# Side-chain recognition between a minibinder and a BrnT family toxin

The target is a bacterial toxin of the BrnT family.

Target sequence: MELVFEWDPEKERENIEKHGVDFEAAERIFFDYCRMERYDDDSSEDEDRWQTMGEFDDVLFVVFTERGNAIRIISARIAEPFERRIYYGNSETHGWQRVNP

Starting minibinder, 92 residues: MLRFSELIAAVESGRKREILARMRREMEASVAELEPDEREQVRPVVEAGERLIEKIAREERPARQDLYQLYSIYQHLIRYAEFAREERAARQ

Here is the predicted structure of the unmutated complex.
């Protein structure tokens, strides 16, 4: 089954203005074999939201939700230094898990 | 480090064998720089890369998803080696 991505173009425009990252870049990190993800307890009210970190050129921090068989990208930014250390590090912390352990 | 577009171009132009050999060499060189604990940490990633290279080499028309995954592994091993060097330096 292919991954299907969607997003609100207005949200993408806002994200580019705020973070300098478009959602096409965010989409690419979903193919990172070493990608990690974490459930977003704080933001999940009406729908389940997830945080993920993956690399394709830069390590990005992406918030997404699942809609049927599609991944809906909500926001994307470059990972902070401490998040990069989590991404490359060997220890799980704050609920992060590799998608391919 | 080669670019993803170079991998795609080589596959489309029938130079798949050459590009896969280059990627394998560069990945092996990066892993060789790692300390034993670092090498153990990435062992599953290295093994997945080896399996993907073999799969892609056998197929006349490799799946696009497999090419993306191989590239992500290739990039990760190179960048992890850089990160590991930085982390070792910071501890000393």
């Amino acid at each position: 089954m292919e991954l299907v991505f969607e997003w609100d173009p207005e949200k993408e425009r806002e994200n580019i203005e705020k973070h300098g990252v478009d959602f096409e870049a965010a989409e690419r990190i979903f193919f990172d074999y070493c990608r990690m993800e974490r459930y977003d307890d704080d933001s999940s009210e009406d729908e389940d939201r997830w945080q993920t970190m993956g690399e394709f050129d830069d390590v990005l921090f992406v918030v997404f939700t699942e809609r049927g068989n599609a991944i809906r990208i909500i926001s994307a930014r470059i990972a902070e230094p401490f998040e990069r250390r989590i991404y490359y590090g060997n220890s799980e912390t704050h609920g992060w898990q590799r998608v391919n352990p | 480090m080669l670019r993803f577009s170079e991998l795609i171009a080589a596959v489309e132009s029938g130079r798949k064998r050459e590009i896969l050999a280059r990627m394998r060499r560069e990945m092996e060189a990066s892993v060789a720089e790692l300390e034993p604990d670092e090498r153990e940490q990435v062992r599953p990633v290295v093994e997945a890369g080896e399996r993907l290279i073999e799969k892609i080499a056998r197929e006349e028309r490799p799946a696009r998803q497999d090419l993306y995954q191989l590239y992500s592994i290739y990039q990760h091993l190179i960048r992890y080696a850089e990160f590991a060097r930085e982390e070792r330096a910071a501890r000393q």

The target site combines aromatic surfaces around F31, Y33, Y87 and Y88 with charged residues such as E55 and R85. The binder meets it mainly through helices 3 and 4. All structures and effects on binding are computational predictions, not measurements. Each step modifies the current lead, and its substitutions carry forward only if the variant improves on it.

## 1. H76->F and F83->L

In binder helix 4, H76 touches target C34, Y87 and Y88 and hydrogen-bonds to Y87, while F83 touches target R85 and Y88. The predicted outcome is a loss of binding.

F76 adds contact with target R98 but cannot form the hydrogen bond, and L83 reaches only Y88. Either substitution could be responsible.

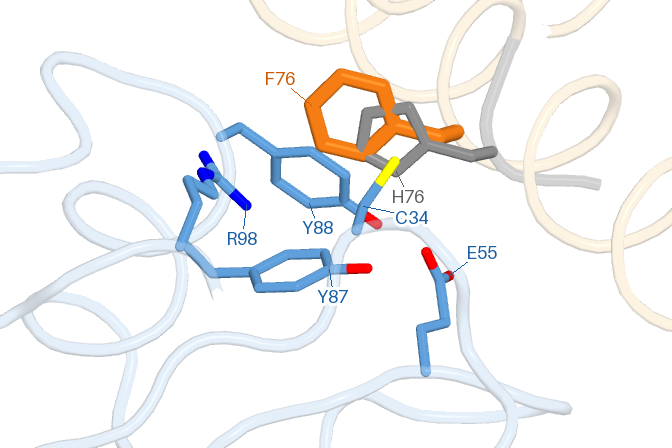
H76->F, old side chain gray and new orange, with target C34, E55, Y87, Y88 and R98 in blue. In every panel, a dashed line is a polar contact in that particular model; the text follows the consensus of the predictions, so the two can differ.

## 2. R3->L

R3 sits in a binder loop without lasting target contact. With leucine there, the modelled association seems to hold, and the current lead stays. L3 is equally disengaged, which probably explains the indifference.

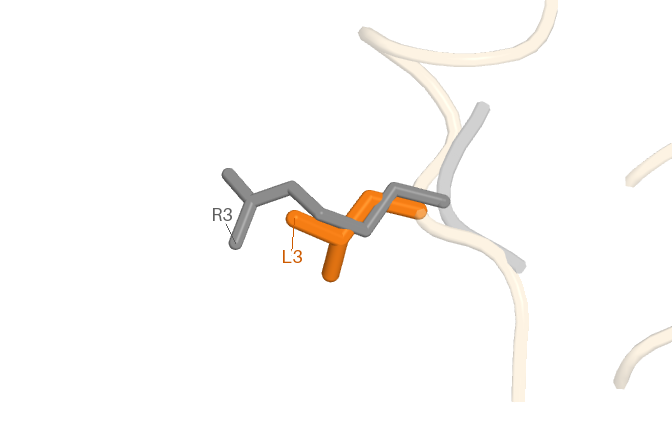
R3->L, with no target residue near enough to draw.

## 3. R3->L and Y80->F

The loop substitution is joined by one at helix 4 residue Y80, which rests against target Y88. The computed effect on binding is essentially null. F80 keeps that contact, suggesting that the hydroxyl contributes little.

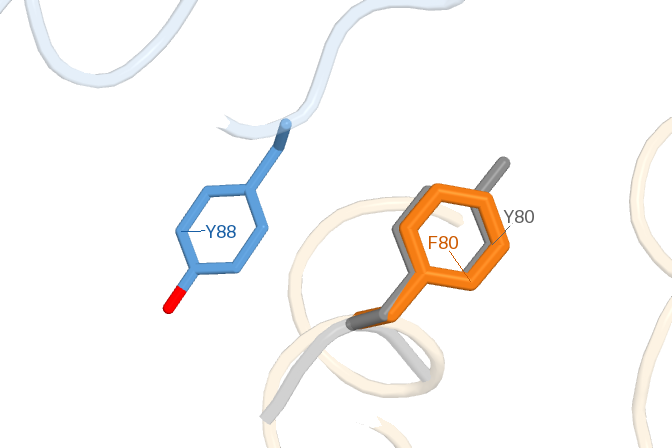
Y80->F beside target Y88.

## 4. H76->F and A84->Q

Binder H76 lies against target C34, Y87 and Y88, whereas A84, two turns along, has no regular partner. The predicted outcome is a gain in binding, and this variant becomes the current lead.

F76 keeps those neighbours without the Y87 hydrogen bond. Q84 hydrogen-bonds to target N90, and binder F83 gains target R84 and N90. A nonpolar ring plausibly suits this aromatic patch, and glutamine offers polar reach that alanine lacks, but their contributions cannot be separated.

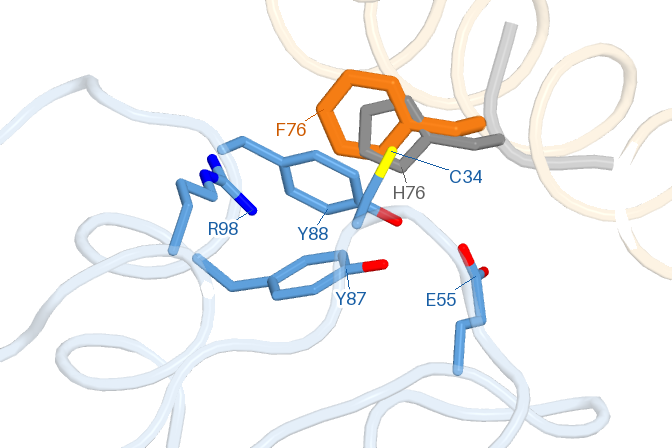
H76->F among target C34, E55, Y87, Y88 and R98.

## 5. S72->E and R79->E

In helix 4, S72 touches target D32 and hydrogen-bonds to the Y33 backbone. Binder R79 forms a salt bridge with target E55, bonds to the D57 backbone and touches Y88. With the glutamates, the modelled association deteriorates sharply.

The binder can no longer be placed reliably. Repulsion is a likely cause, since both new negative charges would face acidic target residues.

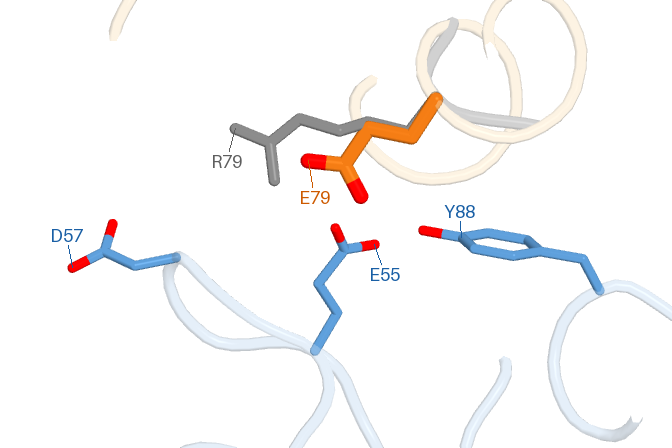
R79->E laid onto the earlier design's pose, near target E55, D57 and Y88.

## 6. Q69->W

In the current lead, Q69 of helix 4 touches target Y33 and hydrogen-bonds to the F31 backbone. The computed effect is favorable, and W69 is carried forward.

Tryptophan gives up the hydrogen bond but stays against Y33, while binder E87 gains a bond to target N90. The broad indole may cover the tyrosine better than an amide does.

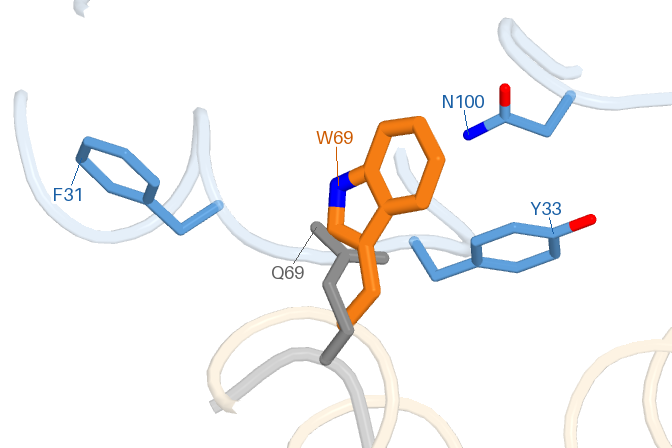
Q69->W with target F31, Y33 and N100.

## 7. R3->L and L67->F

Neither loop residue R3 nor L67 in helix 4 consistently touches the target. The predicted outcome is a loss of binding.

The replacements also stay clear, yet binder F83, Q84 and E87 all lose target N90. Since R3->L alone is neutral, the bulkier F67 may be shifting the helix.

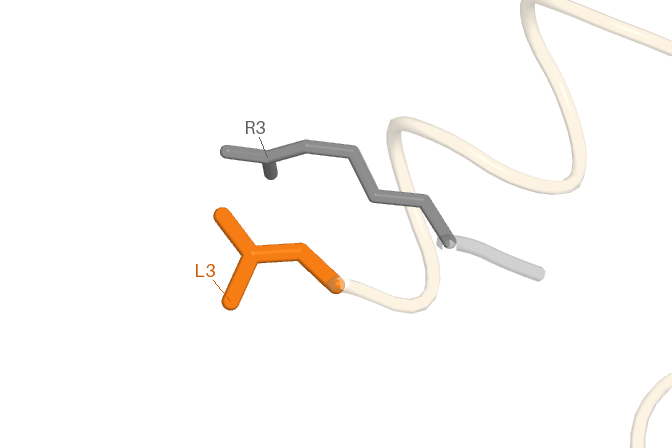
R3->L, with no target residue within drawing range.

## 8. I73->P

I73, within helix 4, leans on target Y33. With proline, the modelled association deteriorates severely.

Both P73 and binder W69 lose touch with Y33. Proline lacks the backbone NH needed for helical hydrogen bonding, so it probably distorts this stretch.

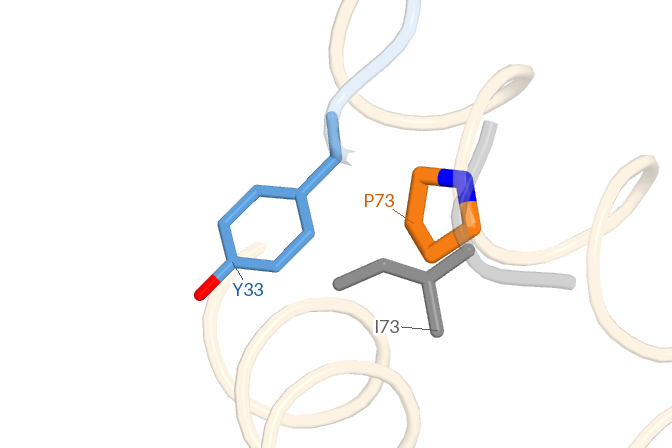
I73->P beside target Y33.

## 9. Q41->R and Y68->V

Q41 in helix 3 now touches target G89 and hydrogen-bonds to its backbone, while Y68 in helix 4 meets target F31. The computed effect is favorable, and both substitutions enter the current lead.

R41 preserves the G89 interactions and adds a hydrogen bond to target N90, and V68 still reaches F31. Arginine's longer reach may help, though neither substitution is tested alone.

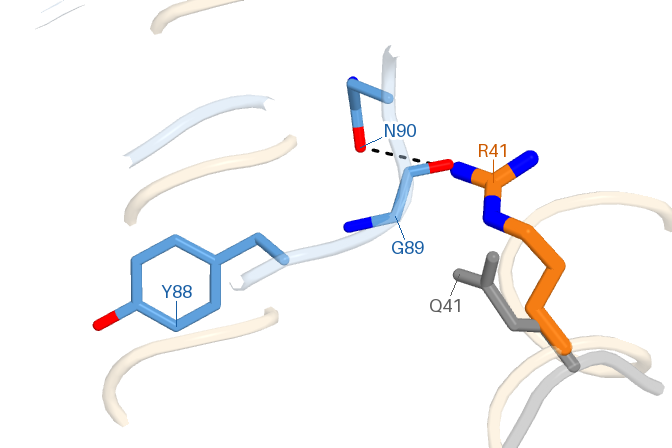
Q41->R with target Y88, G89 and N90.

## 10. F76->W and F83->L

Binder F76 contacts target C34, Y87 and Y88, and binder F83 spans target R84, R85, Y88 and N90. The predicted outcome is a large loss of binding.

W76 finds no new partners, L83 retains only Y88, and binder R41 loses its N90 bond. Reduced coverage at 83 is a plausible cause, possibly alongside crowding at 76.

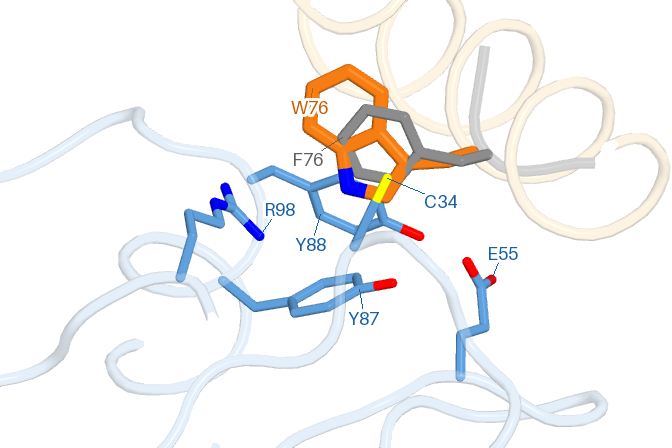
F76->W among target C34, E55, Y87, Y88 and R98.

## 11. W69->M and F83->L

Binder W69 covers target Y33, and F83 lies across target R84, R85, Y88 and N90. With both rings replaced, the modelled association deteriorates markedly.

M69 still touches Y33, but L83 misses both arginines, and binder R41 again loses its N90 bond. Aliphatic side chains seem a poor substitute for a flat ring at one or both positions.

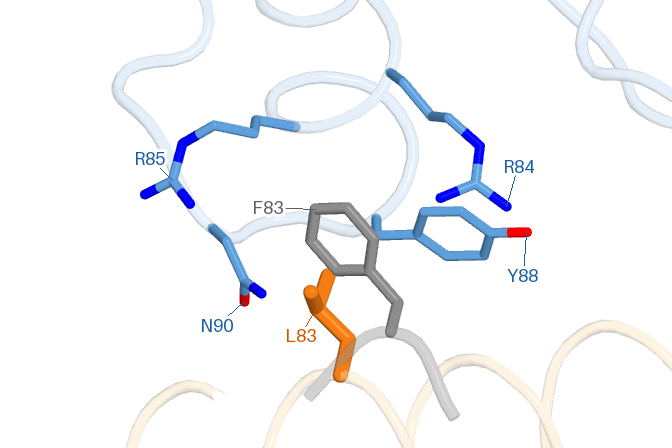
F83->L with target R84, R85, Y88 and N90.

## 12. R41->I and E87->A

Binder R41 hydrogen-bonds to target G89 and N90. E87, in helix 4, forms a salt bridge with target R85 and also bonds to N90. The computed effect is strongly unfavorable.

I41 merely touches N90, A87 disengages, and binder F83 and Q84 lose N90 too. Removing these polar groups apparently unravels the network around that target loop.

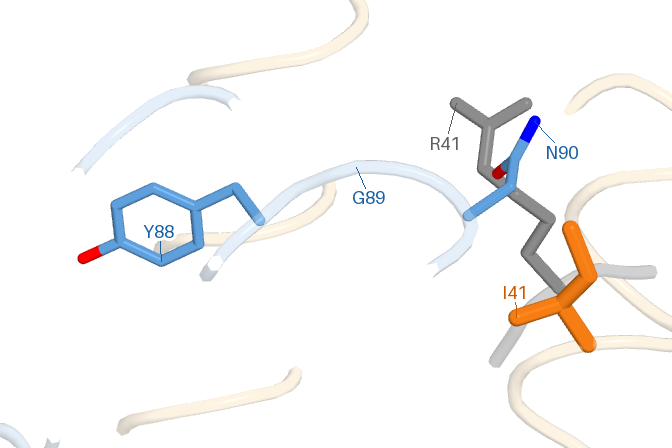
R41->I with target Y88, G89 and N90.

## 13. F76->H and Q84->A

This step restores the starting residues in place of F76, which meets target C34, Y87 and Y88, and Q84, which bonds to target N90. The predicted outcome is a large loss of binding.

H76 regains its hydrogen bond to Y87, but binder positions 41, 83 and 84 all lose N90. The recovered bond appears insufficient compensation.

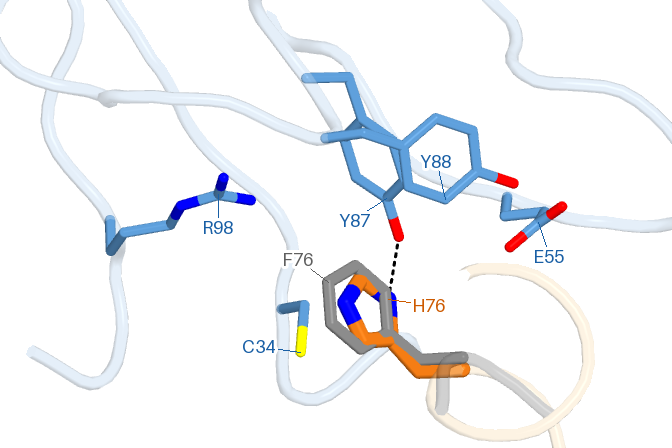
F76->H among target C34, E55, Y87, Y88 and R98.

## 14. V68->T and R79->P

Binder V68 touches target F31, and R79 pairs with target E55. With these substitutions, the modelled association deteriorates greatly.

T68 keeps F31 and adds target F56, while P79 touches only target Y88. The lost salt bridge and a proline inside helix 4 are likely causes, although threonine may contribute.

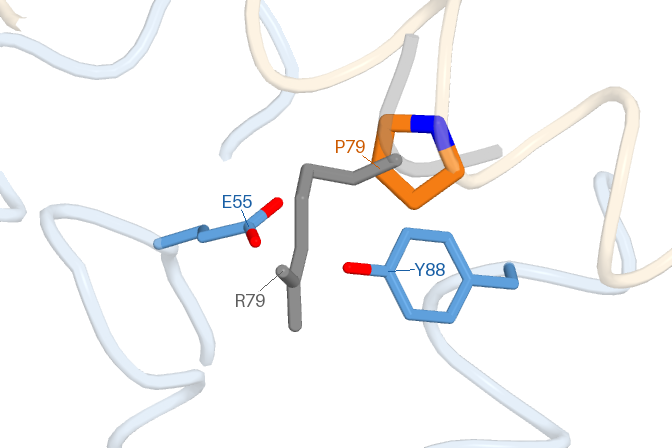
R79->P with target E55 and Y88.

## 15. F76->Q and E87->D

Binder F76 sits against target C34, Y87 and Y88, while E87 engages target R85 and N90. The computed effect is strongly unfavorable.

No dependable bound arrangement emerges, so contacts cannot explain the result. Glutamine may be too polar for the aromatic patch, and aspartate too short to reach R85.

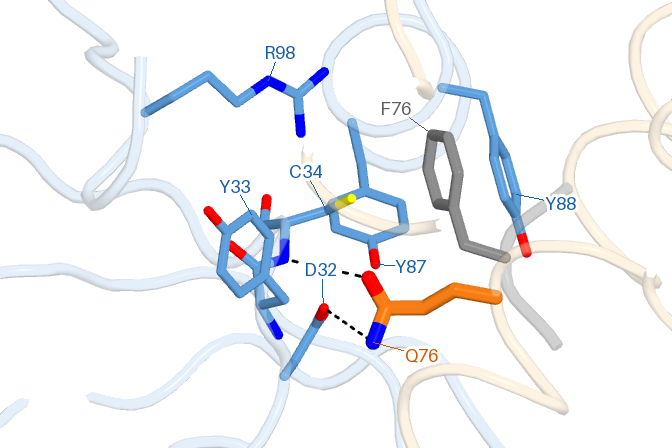
F76->Q with target D32, Y33, C34, Y87, Y88 and R98.

## 16. A48->L and F83->T

A48 in helix 3 touches target Y33, and binder F83 covers target R84, R85, Y88 and N90. The predicted outcome is a large loss of binding.

L48 keeps Y33, T83 retains only Y88, and binder R41 loses target G89 and N90. Threonine is probably too small, while leucine's bulk may displace helix 3.

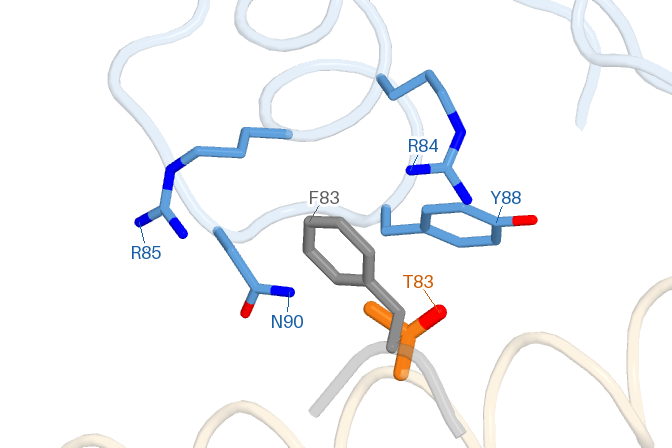
F83->T with target R84, R85, Y88 and N90.

## 17. S72->H and F83->Y

Binder S72 adjoins target D32 and bonds to the Y33 backbone, while F83 meets target R84, R85, Y88 and N90. With both enlarged, the modelled association deteriorates steeply.

H72 touches target F31 and D32 without the backbone bond, and Y83 loses R85 and N90. One or both positions may have little room to spare.

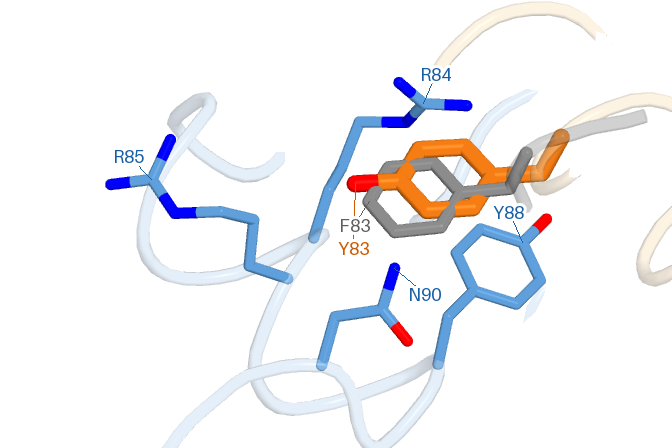
F83->Y with target R84, R85, Y88 and N90.

## What the target wants from a binder

The best design comes from step 9 and carries Q41->R, Y68->V, Q69->W, H76->F and A84->Q. It is predicted to bind far better than the start, with a confidently modelled interface.

Final sequence: MLRFSELIAAVESGRKREILARMRREMEASVAELEPDERERVRPVVEAGERLIEKIAREERPARQDLVWLYSIYQFLIRYAEFQREERAARQ

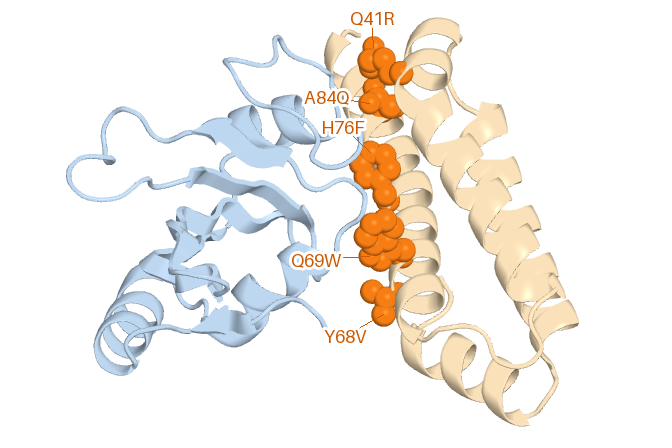
The final complex, target pale blue and binder pale orange, with side chains that differ from the start as orange spheres.

The predictions favor an unbroken helix 4 with a largely hydrophobic face: W69 and I73 against target Y33, F76 against target C34, Y87 and Y88, and F83 across target R84, R85, Y88 and N90. Binder position 80 accepts tyrosine or phenylalanine, and valine suffices at 68.

They also favor complementary polar groups around this face: a small S72 bonding to the target backbone, a positive R79 opposite target E55, and a negative E87 opposite target R85. Long hydrogen-bonding side chains at binder positions 41, 84 and 87 converge on target N90.

The predictions disfavor proline in helix 4, acidic residues facing target D32 and E55, replacement of binder F83, and changes that release target N90. Most of these preferences rest on paired substitutions, so the contribution of each residue remains an inference.